# Changing a nanobody against L-2,4-diaminobutyric acid acetyltransferase

The target is L-2,4-diaminobutyric acid acetyltransferase from Anaerotignum, possibly just one domain of the protein.

Target sequence: MMKGGNVLYIRPLEEGDIKTVREILAQGAPFVASYNNYIYWMLGKYFPSTCLVAEKNGQIIGYIGALLSMEKQKIFVWQIAVNSNERGQQIGRRLLENIMTAAKKMGIDELEIAIDDDNIICQCMVKKLVQDLEGTITEKEKYKDEGFRETVYCVFIGKNQ

The binder is a 118-residue nanobody, numbered sequentially along its chain and not by an antibody scheme.

Starting design: EVQLQESGGGLVQAGGSLRLSCAASGSTFTRLLGGWYRQAPGKQREVVAVITLSGRPRYVDSVKGRFTISRDNAKNTVYLQMNSLKPEDTAVYYCNVVIDRGDVTEEWGKGTLVTVSS

Here is the predicted structure of the unmutated complex.
């Protein structure tokens, strides 16, 4: 159930957010890992257009980390995580929508999204969003290592969107 | 509607064991993933373990080797065997399932308290 009065604000990751982002990522285990501070500092510094946080009432409650390819032709969505007390409020979808909007502004129509094979909620959210945007989603490859079993999905957003 | 009921919590001495059970009621769904989460006082809820329909378990590092998640599909129940308990395992433990009832949704139990005394 959505509540009025509390506006969700999505903005680039800042250095001051990193502690909270790492805590949110830890809550996403086993589907995502929380890495050291340096990784998120680097992502915020070098990928500010695709590493975003969701803020509500001055609190960081969600994070999406995505990388822009060297040729700037693809965006790779690496991590999506939402504070466990805020799940079910479509914050992850809102974060991904912001990445897709950023992609359109950059002239990028292809995204790759890595999702743990057991993360059914995330898989379904992505598939529904792509369907709502009249895009396509296919499996590109699978990755298995060190306790992760992930599928990388290739998503086309469509040029007439 | 789907209801989840946890049981098996209680007070236990450090080094002891408890077995949590989570029974799901409601006959019009397919349970895709089962899990146990916990929330200590003043802390955020965190995942403990998850198990897929096929029975593949996953654990957070802090419980690996001590806790075992399992499921009995015939009884529509998910279990968490907790061994070598530590005071830092003290929390309310919540059952969680991902189910298919036309849409894929996440359902939560009411929680069961586990207290590990030093």
């Amino acid at each position: 159930m959505m509540k009025g009065g509390n506006v969700l604000y999505i903005r680039p990751l800042e250095e001051g957010d990193i502690k909270t982002v790492r805590e949110i990522l830890a809550q996403g285990a086993p589907f995502v890992a929380s890495y050291n501070n340096y990784i998120y500092w680097m992502l915020g510094k070098y990928f500010p257009s695709t590493c975003l946080v969701a803020e509500k009432n001055g609190q960081i409650i969600g994070y999406i980390g995505a990388l822009l390819s060297m040729e700037k032709q693809k965006i790779f969505v690496w991590q999506i995580a939402v504070n466990s007390n805020e799940r079910g409020q479509q914050i992850g979808r809102r974060l991904l929508e912001n990445i897709m909007t950023a992609a359109k502004k950059m002239g990028i129509d292809e995204l790759e999204i890595a999702i743990d094979d057991d993360n059914i909620i995330c898989q379904c959210m992505v598939k529904k969003l792509v369907q709502d945007l009249e895009g396509t989603i296919t499996e590109k490859e699978k990755y298995k290592d060190e306790g992760f079993r992930e599928t990388v999905y290739c998503v086309f957003i469509g040029k007439n969107q | 509607e789907v209801q989840l009921q946890e049981s098996g919590g209680g007070l236990v001495q450090a080094g002891g064991s408890l077995r949590l059970s989570c029974a799901a009621s409601g006959s019009t769904f397919t349970r895709l993933l089962g899990g146990w989460y916990r929330q200590a006082p003043g802390k955020q809820r965190e995942v403990v373990a998850v198990i897929t329909l096929s029975g593949r378990p996953r654990y957070v590092d802090s419980v690996k080797g001590r806790f075992t998640i399992s499921r009995d599909n015939a009884k529509n129940t998910v279990y968490l065997q907790m061994n070598s308990l530590k005071p830092e395992d003290t929390a309310v433990y919540y059952c969680n399932v991902v189910i298919d009832r036309g849409d894929v949704t996440e359902e939560w139990g009411k929680g069961t308290l586990v207290t590990v005394s030093s």

The target's site combines a loop bearing A29, P30 and F31, a nonpolar helical patch of I120, I121 and C124, and charged residues including R87, D116 and D118. All structures and binding effects here are model predictions, so experiments might disagree. Each variant is made from the best design so far and compared with it.

## R58G and V98F

Binder R58, in CDR2, forms salt bridges with target D116 and D118, lies against P30 and hydrogen-bonds to the backbone of P30 and G147. V98, in CDR3, touches target I121. What happens when the arginine becomes glycine and the valine an aromatic ring?

Result: Predicted affinity rises sharply, and both changes are kept. F98 rests against target R87 as well as I121, while G58 only grazes A29 and P30.

The pose shifts. In the framework, binder Y37 gains a hydrogen bond to target R87, R45 gains a backbone hydrogen bond to N85, and V47 moves from A29 to Q27. Binder V50 loses its packing with P30, and V104 with C124. The new seating may outweigh the lost salt bridges, but this variant cannot apportion the credit.

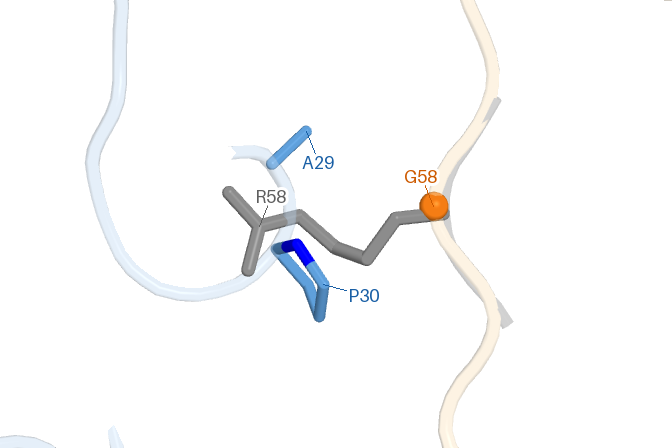
R58G near target A29 and P30, with the old binder laid onto the new pose; close-ups show old side chains in gray, new ones in orange and target residues in blue. The close-ups each come from a single predicted structure, whose polar contacts are dashed; the text follows the consensus of the predictions, so the two can differ.

## T52S and G58K

In CDR2, binder T52 sits against target P30, F31 and D118 and hydrogen-bonds to D118. G58 hardly reaches A29 and P30. How do serine and lysine fare in their places?

Result: By the model, this variant is far less likely to bind, and it has no reliable pose. Serine keeps the hydroxyl but loses a methyl group, while lysine adds bulk beside the target's loop. Either could be responsible.

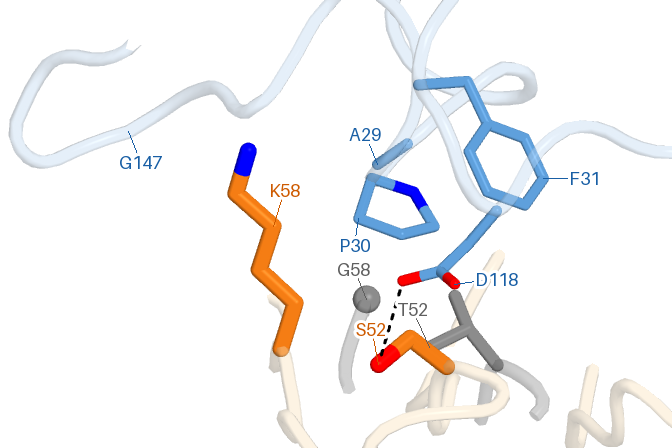
T52S and G58K with target A29, P30, F31, D118 and G147.

## P57E and E106K

Binder P57, in CDR2, brushes target P30, and E106, in CDR3, forms a salt bridge with R87. What follows from making the first acidic and the second basic?

Result: Predicted affinity falls steeply, with no dependable pose. Lysine would put positive charge near target R87, a plausible cause, though losing proline's rigidity could also unsettle CDR2.

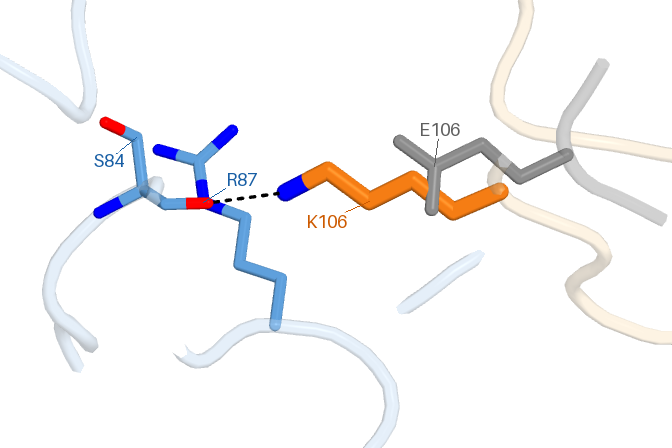
E106K with target S84 and R87.

## G58L

Binder G58 makes only glancing contact with target A29 and P30. What does a nonpolar leucine do here?

Result: The model finds binding much less likely and cannot place the nanobody with confidence. This single change suggests that the shifted pose leaves little room at position 58, or relies on glycine's backbone freedom. The original arginine fitted, but in a different pose.

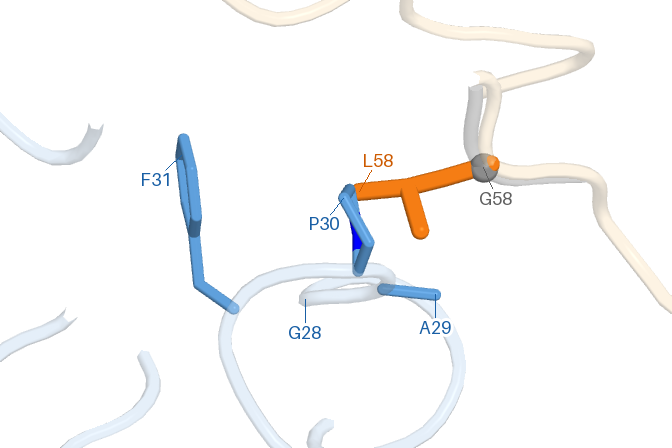
G58L, laid onto the earlier design's pose, with target G28, A29, P30 and F31.

## L53K

Binder L53, in CDR2, lightly touches target D118 and I120. How does a positive charge near that aspartate affect binding?

Result: Predicted affinity is about the same, and L53 stays. K53 just skims D118 and forms no salt bridge. The position seems peripheral, so being near an opposite charge earns little.

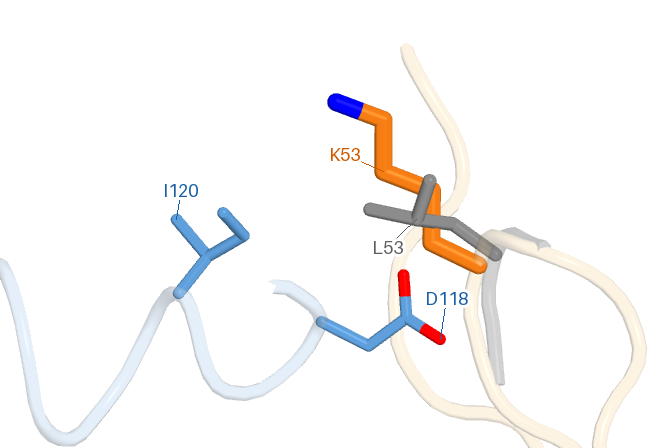
L53K with target D118 and I120.

## T52R and G58R

Binder T52 lies against target P30 and F31 and hydrogen-bonds to D118, while G58 grazes A29 and P30. What if both become arginine, which restores the starting residue at 58?

Result: A large fall in predicted affinity follows, and no pose is trustworthy. Arginine suits the nearby aspartates in charge, but may be too big for either position in the current arrangement.

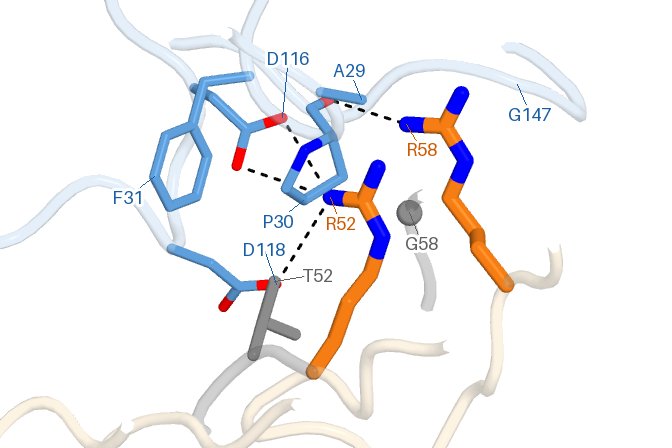
T52R and G58R with target A29, P30, F31, D116, D118 and G147.

## S54D and G58R

Binder S54, in CDR2, hydrogen-bonds to target D118, and G58 lies just within reach of A29 and P30. How does aspartate at 54 combine with arginine at 58?

Result: The variant is far less likely to bind, by the model, and its placement is uncertain. D54 would set one negative charge against another at D118. Crowding at 58 could also explain the fall.

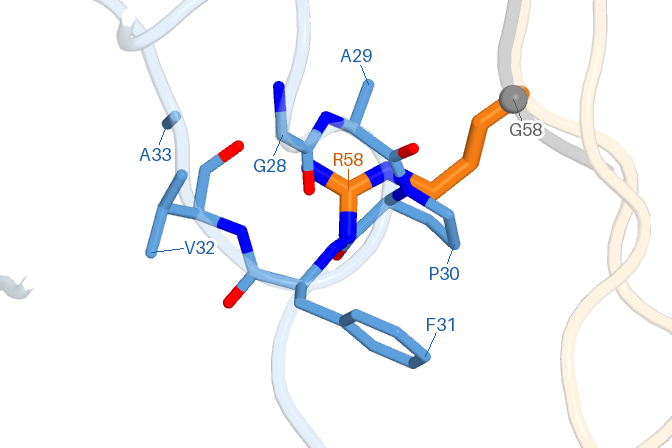
G58R, laid onto the earlier design's pose, with target G28, A29, P30, F31, V32 and A33.

## I99V and V104I

In CDR3, binder I99 has no consistent target contact, and V104 only brushes I121 and C124. What comes of shortening the first and lengthening the second?

Result: Predicted affinity rises, and both changes carry forward. I104 now nestles against target I121 and C124, while V99 remains away from the interface. The extra carbon plausibly fills space over the nonpolar helix, although neither change is tested alone.

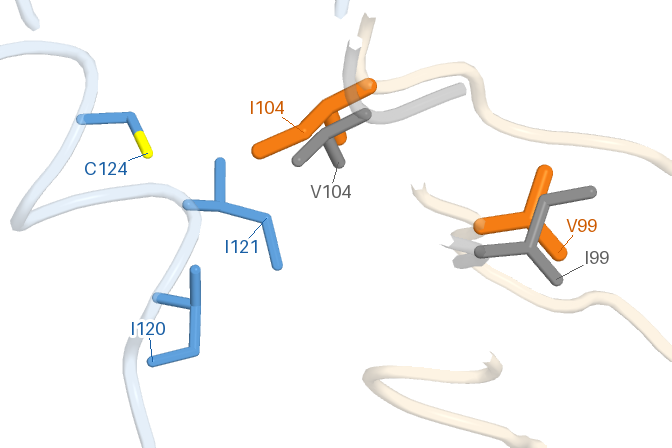
V104I and I99V with target I120, I121 and C124.

## F98P

Binder F98 rests against target R87 and I121. What is the effect of proline's small, rigid ring?

Result: Binding becomes much less likely, by the model, and no convincing pose emerges. Proline removes the broad aromatic surface and restricts the backbone, either of which could disturb CDR3.

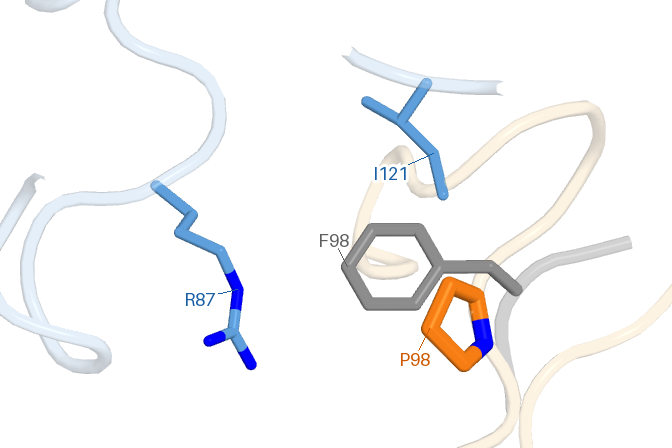
F98P, laid onto the earlier design's pose, with target R87 and I121.

## R31I

Binder R31, in CDR1, makes no lasting contact with the target. Does replacing it with isoleucine matter?

Result: By the model, the variant is more likely to bind, and it becomes the best design so far. I31 has no lasting contact either, so the contacts do not explain the gain.

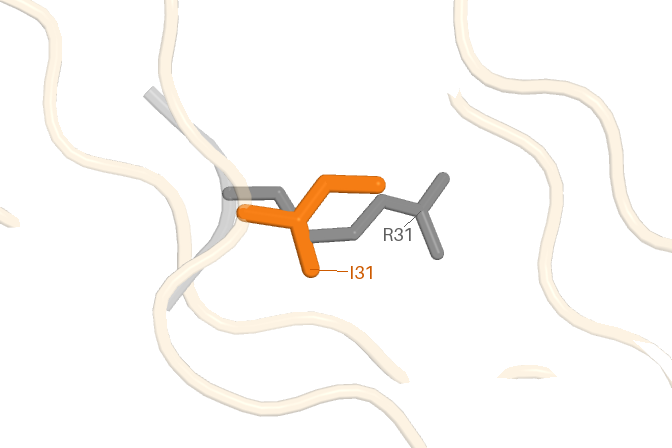
R31I, with no target residue close enough to be drawn.

## L32Q and G58D

Binder L32, in CDR1, leans on target I120, and G58 skims A29 and P30. How does the site respond to polar side chains at both?

Result: Predicted affinity falls a long way, leaving no reliable pose. Glutamine is a poorer chemical partner for I120, and aspartate adds bulk and charge at 58. Their effects cannot be separated.

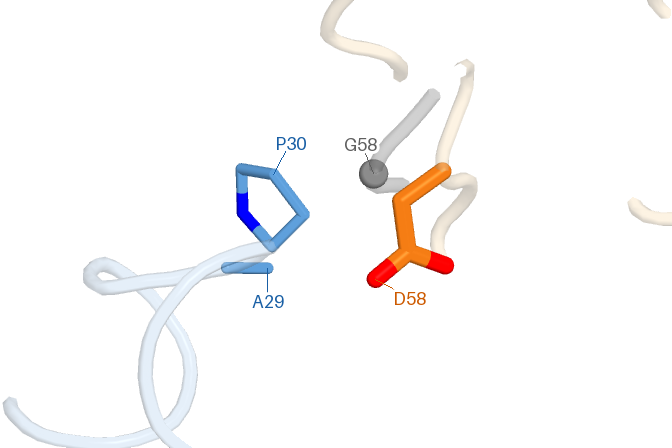
G58D with target A29 and P30.

## L32V and I104V

Binder L32 touches target I120, and I104 sits against I121 and C124. What happens when both shrink to valine?

Result: There is little change in predicted affinity, and neither valine is adopted. V32 still meets I120, V104 only grazes I120, I121 and C124, and binder L33 gains contact with I121. That contact may offset the looser fit at 104, so isoleucine does not look indispensable there.

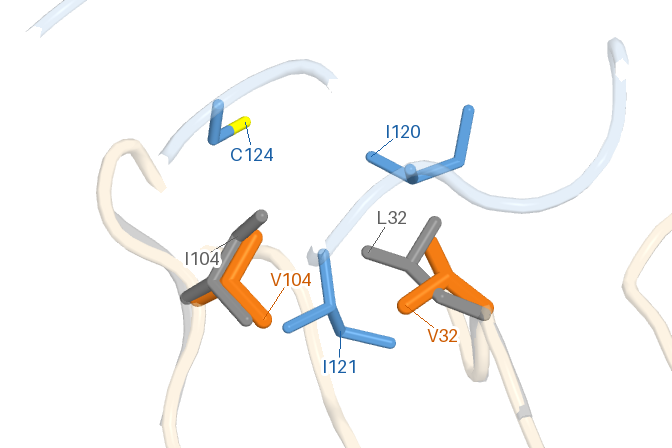
I104V and L32V with target I120, I121 and C124.

## F98P with I31 present

Binder F98 still lies against target R87 and I121. How does proline fare now that the design carries R31I?

Result: Predicted affinity again falls sharply. This time there is a pose, in which P98 meets I121 but no longer packs against R87. Binder N96 gains a hydrogen bond to R87, which apparently cannot make up for the missing aromatic ring.

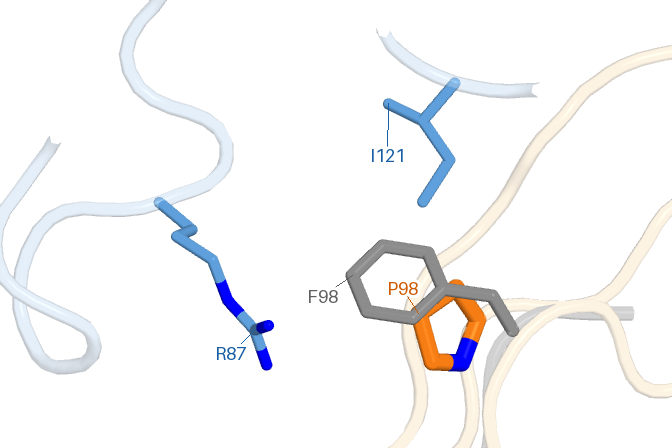
F98P with target R87 and I121.

## F98Q

The ring of binder F98 spans target R87 and I121. What does a flexible, polar glutamine do in its place?

Result: The model makes this variant less likely to bind. Q98 keeps the contact with I121 but loses the one with R87. The fall is smaller than with proline, perhaps because the longer side chain fills more of the vacated space.

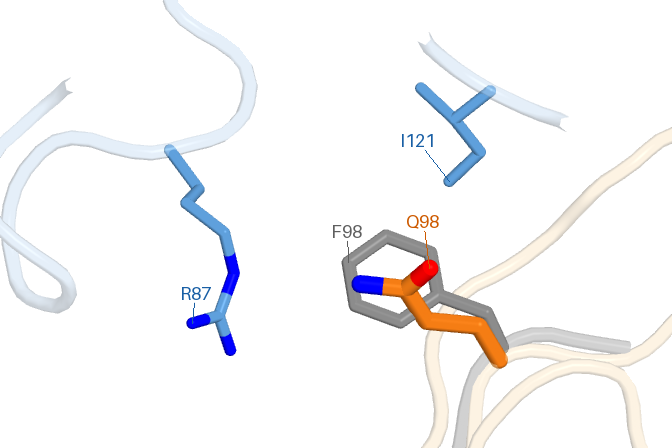
F98Q with target R87 and I121.

## F98V

Binder F98, which contacts target R87 and I121, began as valine. What happens when it alone reverts?

Result: The fall in predicted affinity is large. V98 reaches only I121, and binder I104 loses its own packing with I121. This isolates the value of phenylalanine in the current design. Being nonpolar is apparently not enough, and the ring's reach to R87 probably matters.

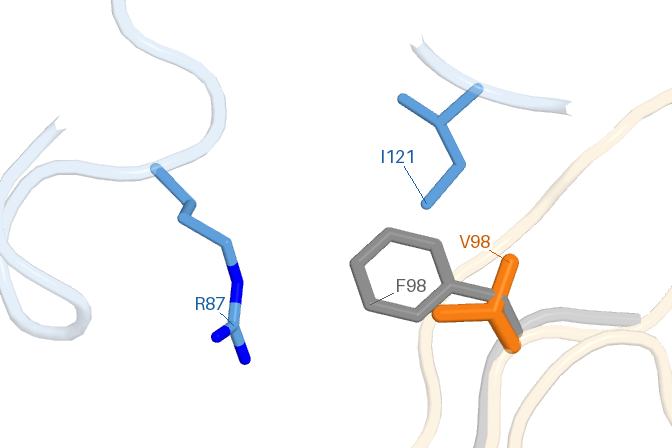
F98V with target R87 and I121.

## R56N and E106R

Binder R56, in CDR2, forms salt bridges with target D116 and D118, and E106 forms one with R87. What if the first becomes neutral and the second positive?

Result: The nanobody is far less likely to bind, by the model, and cannot be placed reliably. Asparagine cannot form the salt bridges, and R106 would face another arginine. Both are plausible causes.

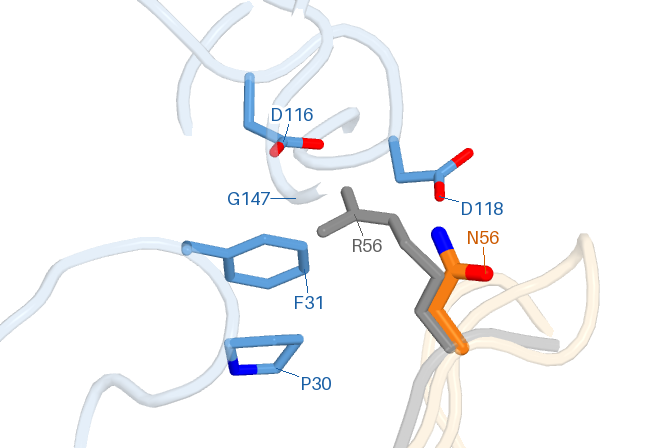
R56N, laid onto the earlier design's pose, with target P30, F31, D116, D118 and G147.

## The final design

The best design overall carries R31I, R58G, V98F, I99V and V104I. Its predicted affinity is far above that of the starting design, and its modelled interface is confident.

Final sequence: EVQLQESGGGLVQAGGSLRLSCAASGSTFTILLGGWYRQAPGKQREVVAVITLSGRPGYVDSVKGRFTISRDNAKNTVYLQMNSLKPEDTAVYYCNVFVDRGDITEEWGKGTLVTVSS

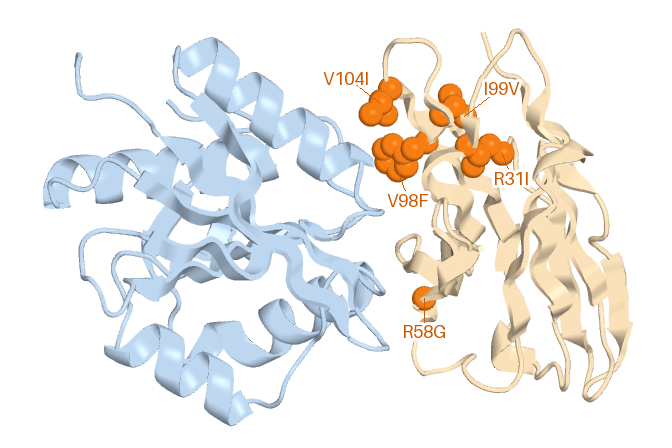
The whole final complex, with the target in pale blue, the binder in pale orange and side chains that differ from the start as orange spheres.

## What this target wants from a binder

The predictions favor a large aromatic side chain at binder position 98, spanning target R87 and I121, and glycine at 58, beside A29 and P30. They also favor nonpolar residues at 32 and 104 over the I120, I121 and C124 patch, with some freedom in size. Isoleucine at 31 helps in the model, for reasons the contacts leave open.

Polar contacts complete the modelled interface. Binder T52 and S54 offer hydroxyls to target D118, R56 pairs with D116 and D118, and E106 pairs with R87. These positions are changed only alongside others, so their individual importance is less certain. Binder L33 against target F31, and framework Y37, R45 and V47 against R87, N85 and Q27, contribute contacts that no variant tests directly.

The predictions argue against proline, valine or glutamine at 98 and against adding a side chain at 58 in this pose. More tentatively, they disfavor positive charge facing target R87 and negative charge facing D118.